Mutating an antibody Fv against a Bacillaceae group-specific protein

The target is a group-specific protein from Bacillaceae, possibly a single domain of it: MFQDALRENVGSFVQIITAIDVINGTLLAVTDAAAVVRTSSSYGEPTDVTIPLVSITYVRIFSGVE

The starting Fv, with its heavy (H:) and light (L:) chains each numbered sequentially, is: VH: QVQLQESGPGLVKPSETLSLTCTVSGGSISNSDVIWGWIRQPPGKGLEWIGSISYTGGTAYNPSLKSRVTISVDTSKNQFSLKMNSMTAADTAVYYCARLDFKYDESDGVIEAAGFQYWGQGTLVTVSS VL: QSALTQPPSVSGAPGQRVAISCTGSSANIGGGNLVHWYQQLPRTAPKLLIYGNSNRASGVPDRFSGSQSGTSASLVITGLQPEDEADYFCQSADRSLAGLVFGTGTKVTVL

Predicted starting complex, target first:
């Protein structure tokens, strides 16, 4: 239930490791093809990163409101 | 009981296109918890990942091969396929299809790749010149 | 040139311990990417031995173990048996190569 588990945790802080990146941020959305994560890579300006599901090798989901 | 079987021609002429199909049996290709992959091995050498596909058609490719590789899925036939253009002698290899599994640990909140658990037997493709 | 380097060969007598290194970098193992290990007997497909750095795949004897530290990983075979004579590959993901990568491979010879 990889995709369903991810969808159930929209709004959580996540760490997602792909073949090309390590992305930390708030999980905003999960589609059939991608996860969207809001990061704070710019000072004062959050950046939304779209991550293809096929590229994901690891997800850590931080439960609770942080 | 999931089984994967490669099929396609064993001999390809230089500059032509390789076309291989992986047939999945004992399970459905329409599985949202796995990724389907193509991996090759030149004789006597190591393994090289070619690319991967989800059952919804999302792909990832080895960048060194991406310009000449297309991976596709046909859920109605329970199959996924590899096309590789402009074949050369350097592309002579055993071609494997495989399934990458994931594990979810709800207690830790961790989803992680669990390696390529299922492999086809492999098919030797020789590029003759 | 390879993102994951392994010794070309290691050997041991039956009952001995051998260790196979998989040397990576911050772009792969050191960046938090998991390591998997495969055994490949002659003229057969690879078989998953270890996944997620240290978990044995189903049916794999406990004499096989995996570990990761820093930018490297290791596969250890204790109680070496003649049927362990095979090629062994580590596998991870690499940010610089933007994909999945296999190690250079190690032939284990049982003396």
């Amino acid at each position: 239930m990889f995709q369903d588990a991810l969808r159930e945790n929209v709004g959580s802080f996540v760490q997602i490791i792909t073949a090309i990146d390590v992305i930390n941020g708030t999980l905003l959305a999960v589609t059939d093809a991608a996860a969207v994560v809001r990061t704070s890579s710019s000072y004062g300006e959050p950046t939304d990163v779209t991550i293809p599901l096929v590229s994901i090798t690891y997800v850590r989901i931080f439960s609770g409101v942080e | 009981q999931v089984q994967l079987q490669e099929s396609g021609p064993g001999l390809v002429k230089p500059s032509e296109t390789l076309s291989l199909t992986c047939t999945v049996s004992g399970g459905s290709i329409s599985n949202s918890d796995v990724i389907w992959g193509w991996i090759r091995q030149p004789p006597g050498k190591g393994l090289e990942w070619i690319g991967s596909i989800s059952y919804t058609g999302g792909t990832a490719y080895n960048p060194s091969l991406k310009s000449r590789v297309t991976i596709s899925v046909d859920t109605s036939k329970n199959q996924f396929s590899l096309k590789m253009n402009s074949m050369t002698a350097a592309d002579t290899a055993v071609y494997y299809c495989a399934r990458l599994d994931f594990k979810y640990d709800e207690s830790d909140g961790v989803i992680e790749a669990a390696g390529f658990q299922y492999w086809g037997q492999g098919t030797l493709v020789t590029v003759s010149s | 040139q390879s993102a994951l380097t392994q010794p070309p060969s290691v050997s041991g007598a039956p009952g001995q311990r051998v260790a196979i290194s998989c040397t990576g970098s911050s772009a792969n193992i050191g960046g938090g990417n998991l390591v998997h290990w495969y055994q490949q007997l002659p003229r057969t497909a690879p078989k998953l031995l270890i996944y997620g750095n240290s978990n044995r795949a189903s049916g794999v004897p406990d004499r096989f173990s995996g570990s990761q530290s820093g930018t490297s990983a290791s596969l250890v075979i204790t109680g070496l048996q003649p049927e362990d004579e095979a090629d062994y590959f580590c596998q991870s993901a690499d940010r610089s190569l933007a994909g999945l990568v296999f190690g250079t491979g190690t032939k284990v010879t049982v003396l």

All structures and binding changes described here are predictions of a computational model, not experimental observations.

The first step is L:N33G, in CDR-L1, and predicted binding is weaker. L:Asn33 only brushes target Ile17, Thr18 and Thr57, and glycine keeps no lasting contact, although L:Arg95 gains one with target Asp21. The asparagine may contribute more than its light touch suggests, or glycine may loosen the loop. The starting Fv remains the best design so far.

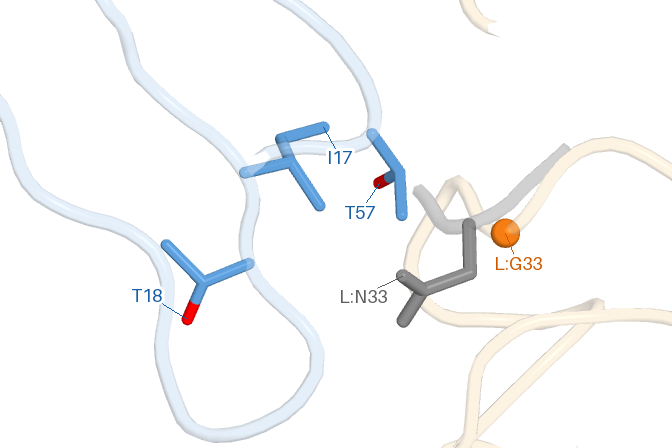
L:N33G, with the old side chain in gray, the new one in orange, and target Ile17, Thr18 and Thr57 in blue. Dashes in these pictures mark polar contacts in a single prediction; the description keeps to bonds found in a majority of the models.

H:G58N/L:D94A, in CDR-H2 and CDR-L3, is strongly disfavored by the calculation. Both original residues are marginal at the interface, H:Gly58 near target Val54 and L:Asp94 near target Ala19. The model cannot place the mutant complex reliably, so there are no new contacts to interpret and no way to blame either mutation. Both are dropped.

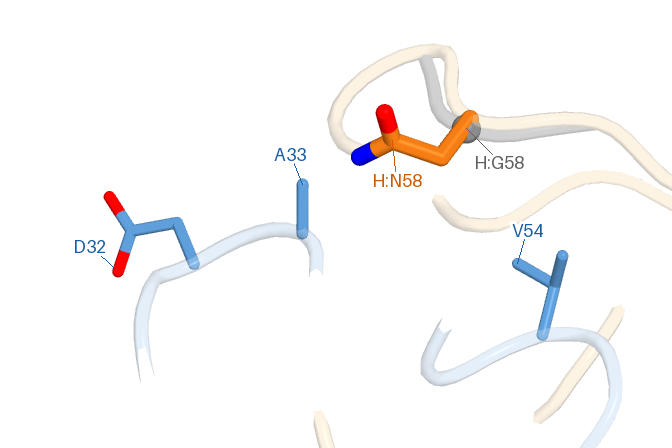
H:G58N shown with target Asp32, Ala33 and Val54.

H:S54D, in CDR-H2, is predicted to boost binding. The serine hardly reaches target Val54, a helical residue, whereas the aspartate rests against it, and L:Leu34 also comes into contact with target Tyr58. A carboxylate is no natural partner for valine, and no salt bridge appears, so I would infer a benefit from added bulk or slightly better seating of the Fv. This becomes the best design so far.

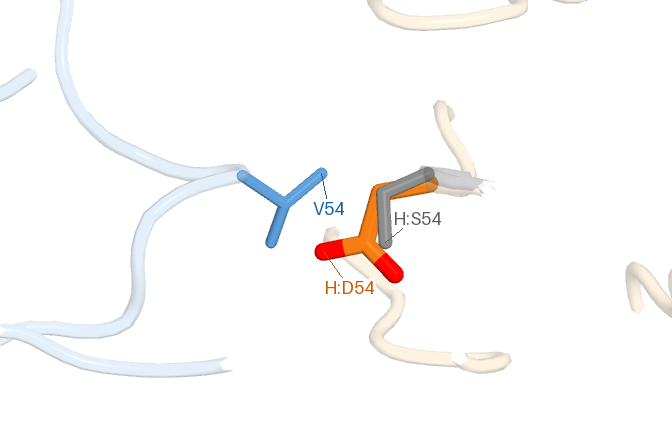
H:S54D shown with target Val54.

With H:G109N, in CDR-H3, predicted binding is much weaker. H:Gly109 makes a main-chain hydrogen bond with target Ile61, in a strand. Asparagine keeps that bond and adds packing against the isoleucine, so the contacts do not explain the loss. The loop, as it sits in this design, may need the conformational freedom of glycine. The mutation is not kept.

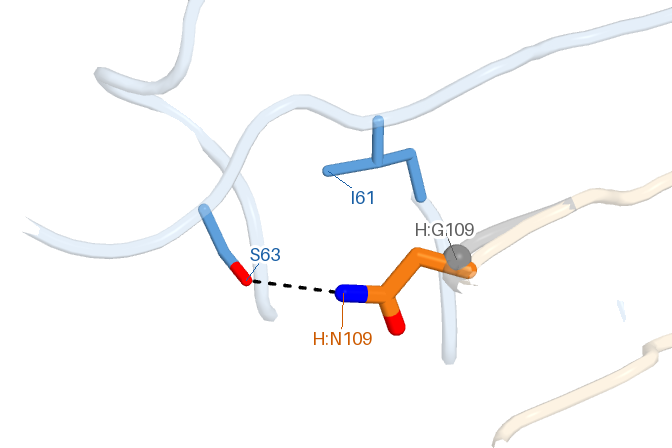
H:G109N shown with target Ile61 and Ser63.

For H:I111W, also in CDR-H3, the predicted effect is positive. H:Ile111 lies against target Phe2, Leu6 and Val59. Tryptophan keeps the main-chain hydrogen bond to Val59, but its side chain covers Met1, Phe2 and Ala5, at the start of the target's N-terminal helix. The broad indole plausibly buries this nonpolar patch more fully.

The surroundings adjust as well. H:Ser32 gains a backbone hydrogen bond to target Gln3, and H:Val110 reaches target Arg60. Meanwhile H:Phe102 leaves target Thr57, H:Tyr104 leaves target Ala5, and H:Gly109 loses its bond to target Ile61. H:Trp111 joins H:Asp54 in the best design so far.

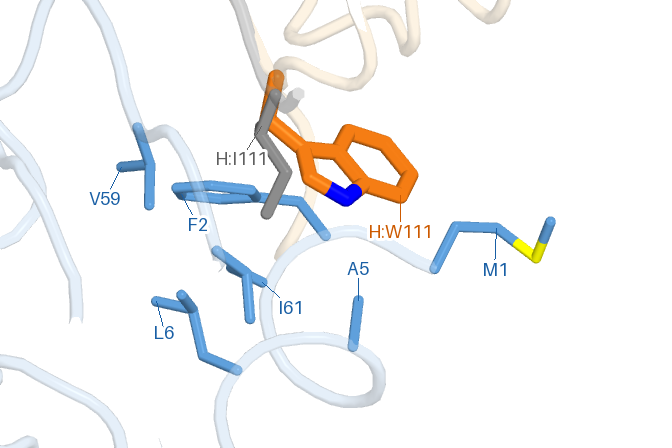
H:I111W shown with target Met1, Phe2, Ala5, Leu6, Val59 and Ile61.

H:G109N/L:A98R is more likely to bind, by the model. H:Gly109 now merely grazes target Arg60. Asparagine restores the main-chain bond with target Ile61, packs against that residue, and hydrogen-bonds further to its backbone and to target Ser63. In CDR-L3, L:Arg98 lies against target Ile20, which the alanine only skimmed, presumably using its long aliphatic stem. H:Asp108 gives up a backbone hydrogen bond to target Arg60.

H:G109N alone was strongly disfavored alongside H:Ile111. The tryptophan may have shifted the loop so that asparagine is now useful, or L:Arg98 may supply the gain; this step cannot separate the two. Both mutations are carried forward.

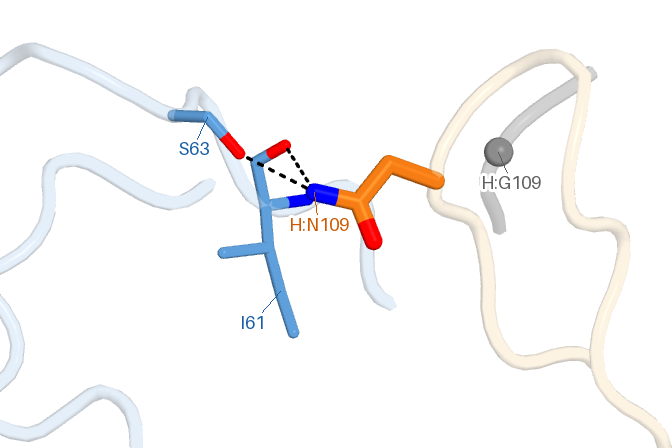
H:G109N shown with target Ile61 and Ser63.

H:N109G/H:W111L is predicted to diminish binding sharply. Glycine keeps only the main-chain bond to target Ile61, and leucine sits much as isoleucine did, on target Phe2, Leu6 and Val59, leaving Met1. H:Phe102 and H:Tyr104 recover their earlier contacts, but H:Val110 leaves target Arg60, and backbone bonds from H:Asp33 to target Gln3 and from L:Arg95 to target Ala19 disappear. The losses spread well beyond CDR-H3, though neither mutation can be singled out. Both are discarded.

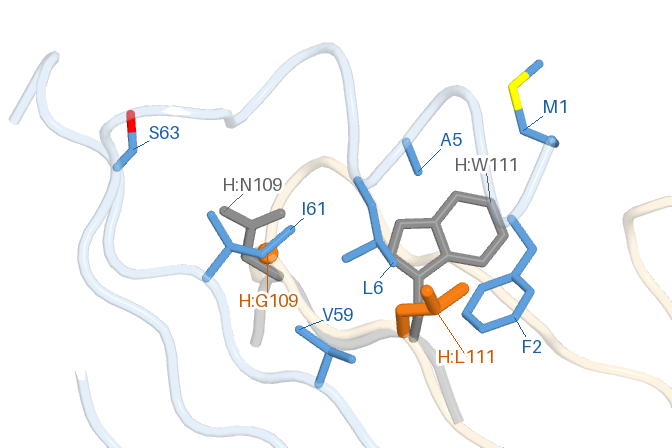
H:N109G/H:W111L shown with target Met1, Phe2, Ala5, Leu6, Val59, Ile61 and Ser63.

The calculation disfavors H:D33N/H:V110I. In CDR-H1, H:Asp33 contacts target Met1 and Phe2 and hydrogen-bonds to the backbone of Phe2 and Gln3. That resembles helix capping, in which a carboxylate accepts bonds from the exposed amides at a helix N-terminus. Neutral asparagine keeps the bond to Phe2 but loses its packing there and the bond to Gln3. H:Ile110 meets target Tyr58 and Arg60 just as valine did. I suspect the weakened cap, though it is not isolated, and the best design so far stands.

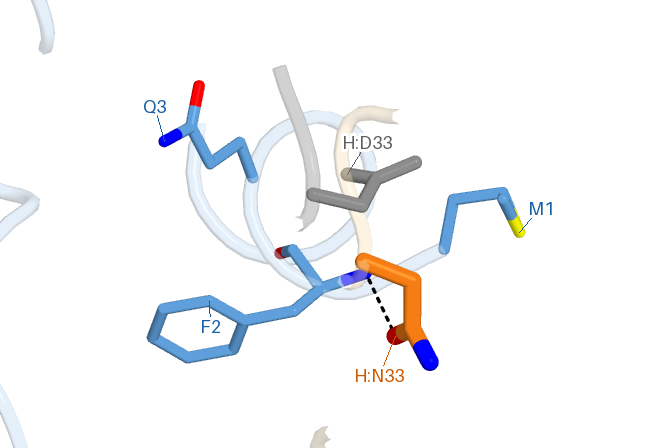
H:D33N shown with target Met1, Phe2 and Gln3.

Predicted binding is weaker with H:S32T/H:D33G. H:Ser32 sits against target Gln3, while threonine makes only glancing contact with Met1 and Gln3. Glycine at H:33 has no side chain to cap the helix, and the hydrogen bonds are gone. H:Tyr55 gains packing and a hydrogen bond with target Asp32, apparently too little to compensate. This again fits a role for the cap, though the threonine may share responsibility. Neither mutation is kept.

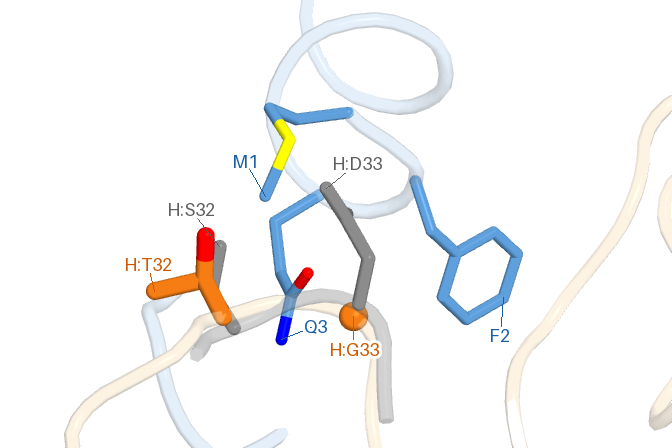
H:S32T/H:D33G shown with target Met1, Phe2 and Gln3.

H:Y55K/H:W111Y is far less likely to bind, by the model. In CDR-H2, H:Tyr55 lies loosely by target Gln3 and Asp32, and lysine is just as loose by Met1 and Gln3, forming no salt bridge. H:Tyr111 keeps the bond to target Val59 and touches Phe2, Ala5 and Ile61, but misses Met1. H:Phe102 regains target Thr57, while H:Ser32 comes away from target Gln3 and L:Leu34 from target Tyr58. A smaller ring may not replace the indole, but the lysine confounds that reading. The pair is dropped.

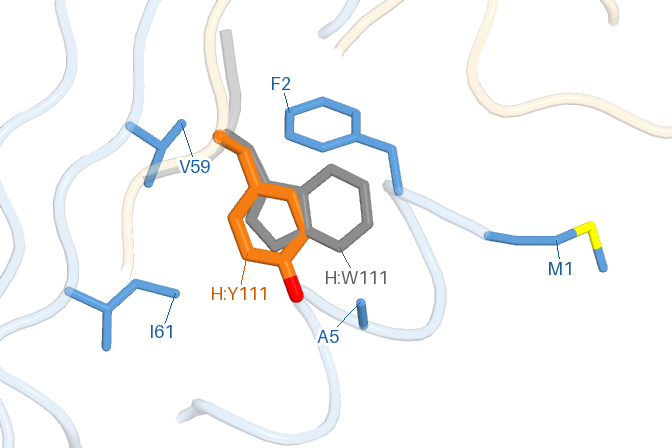
H:W111Y shown with target Met1, Phe2, Ala5, Val59 and Ile61.

H:S32H leaves predicted binding about the same. Histidine keeps the serine's contact with target Gln3 and adds a backbone hydrogen bond to it. H:Tyr55 engages target Asp32, while L:Arg95 loses its main-chain bond to target Ala19. The position evidently has room for a larger side chain, and the gains and loss may cancel. The serine stays.

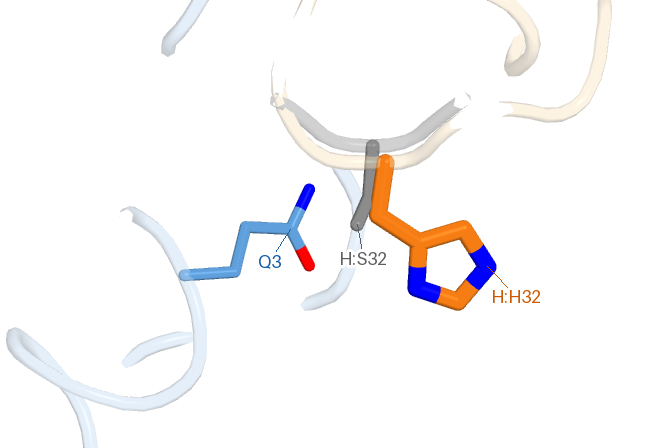
H:S32H shown with target Gln3.

The calculation is essentially indifferent to L:G32Y, in CDR-L1. Glycine just reaches target Ile17, and even tyrosine only brushes Ile17 and Val22, while L:Leu34 slips off target Tyr58. An aromatic ring near nonpolar residues probably earns little unless it is buried against them. The best design so far is unchanged.

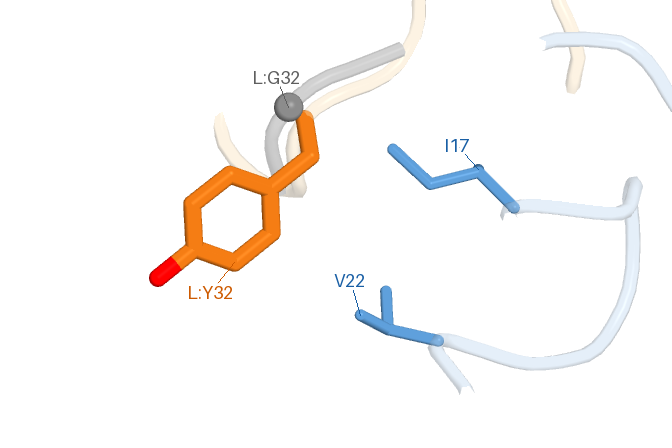
L:G32Y shown with target Ile17 and Val22.

With H:I35L, at the end of CDR-H1, the predicted effect is neutral. Both isomers press against target Val54, and in the mutant H:Ala60 joins them. This spot seems to accept an aliphatic side chain of this size regardless of where it branches. H:Ile35 is retained.

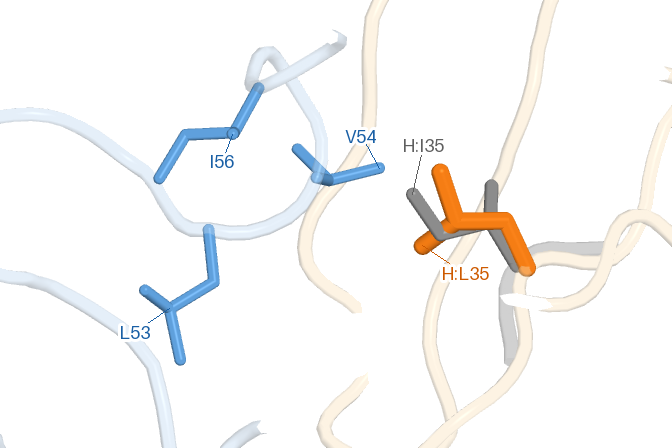
H:I35L shown with target Leu53, Val54 and Ile56.

H:S32D makes predicted binding much weaker. Like histidine, aspartate contacts target Gln3 and forms a backbone hydrogen bond with it, but neighboring H:Asp33 loses its own bond to the Gln3 backbone. Since the larger histidine is tolerated, charge is a likelier cause than size: adjacent carboxylates may repel each other and disturb the cap. The mutation is rejected.

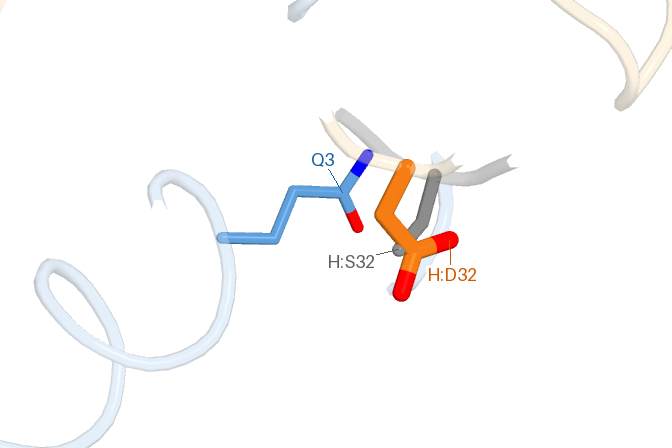
H:S32D shown with target Gln3.

The predicted effect of H:T56L/H:A60L, both in CDR-H2, is strongly negative. H:Thr56 fits against target Asp32 and Ala33, whereas leucine touches only Asp32. H:Ala60 is in faint contact with target Val54 and Ser55, and its replacement presses on Ser55. H:Phe102 regains target Thr57, but L:Arg95 loses its bond to target Ala19. The extra bulk may nudge the Fv out of position, though either leucine could be responsible. Neither is carried forward.

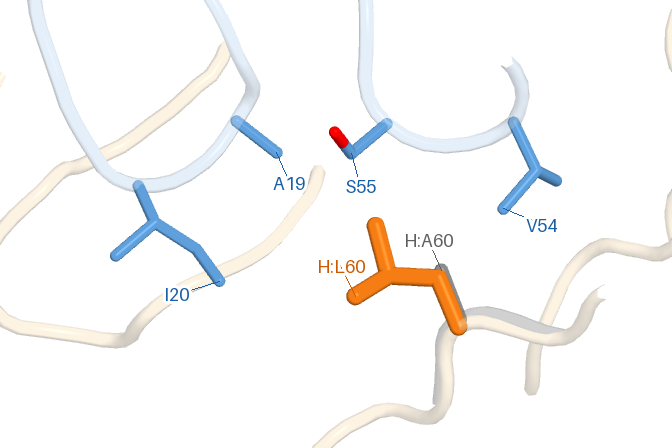
H:A60L shown with target Ala19, Ile20, Val54 and Ser55.

Predicted binding hardly changes with L:R95H, in CDR-L3. Arginine makes a main-chain bond with target Ala19 and lies against Ile20. Histidine instead hydrogen-bonds to the backbone of target Thr18 and spreads over Ala19, Ile20 and Asp21. These look like comparable ways to hold the same loop, suggesting that the arginine's charge is not essential. L:Arg95 stays.

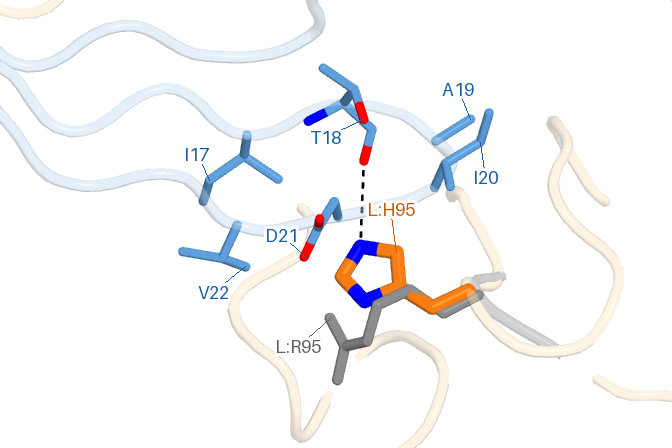
L:R95H shown with target Ile17, Thr18, Ala19, Ile20, Asp21 and Val22.

H:Y55D/H:W111I is heavily disfavored by the calculation. H:Asp55 keeps only a slight contact with target Gln3 and none with target Asp32, which shares its charge. H:Ile111 returns to target Phe2, Leu6 and Val59, giving up Met1 and Ala5. H:Phe102 and H:Tyr104 recover their old contacts, while H:Asn109 loses its side-chain bond to the backbone of target Ile61. That hints that the asparagine depends on the tryptophan for its placement, although H:Asp55 may add to the penalty. Both mutations are discarded.

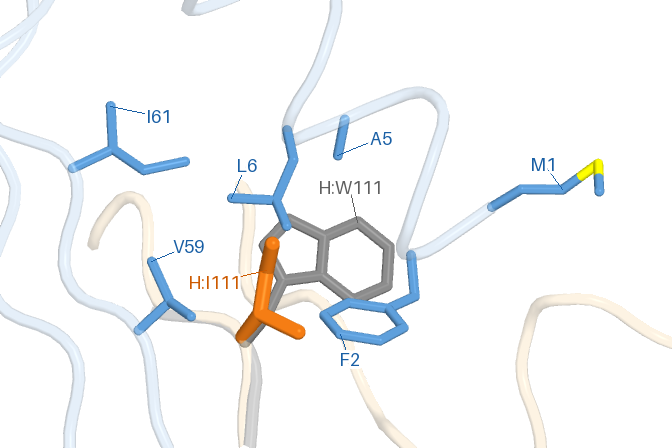
H:W111I shown with target Met1, Phe2, Ala5, Leu6, Val59 and Ile61.

The best design overall carries H:S54D/H:G109N/H:I111W/L:A98R. Its interface is modelled with confidence, and its predicted binding is much stronger than that of the starting Fv.

Its sequence is: VH: QVQLQESGPGLVKPSETLSLTCTVSGGSISNSDVIWGWIRQPPGKGLEWIGSIDYTGGTAYNPSLKSRVTISVDTSKNQFSLKMNSMTAADTAVYYCARLDFKYDESDNVWEAAGFQYWGQGTLVTVSS VL: QSALTQPPSVSGAPGQRVAISCTGSSANIGGGNLVHWYQQLPRTAPKLLIYGNSNRASGVPDRFSGSQSGTSASLVITGLQPEDEADYFCQSADRSLRGLVFGTGTKVTVL

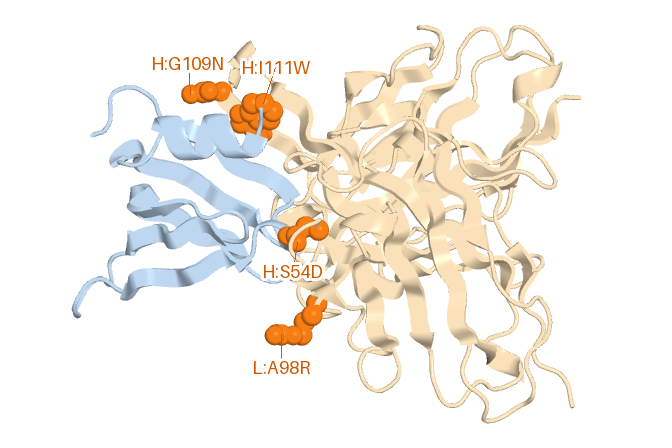
The whole final complex, with the target in pale blue, the Fv in pale orange and the side chains that differ from the start as orange spheres.

The predictions favor a binder that pairs its CDR-H3 backbone with the target strand at Thr57, Val59 and Ile61 while covering the start of the N-terminal helix. Tryptophan at H:111 suits target Met1, Phe2 and Ala5. It is favored over isoleucine on its own, and every combination that removes it fares far worse. Aspartate at H:33 appears to cap the helix, with serine or histidine beside it at H:32. Asparagine at H:109 bonds to target Ile61 and Ser63, but is favored only in the company of H:Trp111 and L:Arg98.

Around that core, the model favors isoleucine or leucine at H:35 and aspartate at H:54 against target Val54. The light chain holds the target's Ala19 and Ile20 loop with arginine or histidine at L:95, and arginine at L:98 adds packing there. The predictions argue against aspartate at H:32 and glycine at L:33. Less certainly, since these changes came in pairs, they argue against removing the H:33 carboxylate, putting a charge at H:55, adding bulk at H:56 and H:60, or combining H:G58N with L:D94A. An added contact is not enough in itself, and seems most useful when the hydrogen bonds around it survive.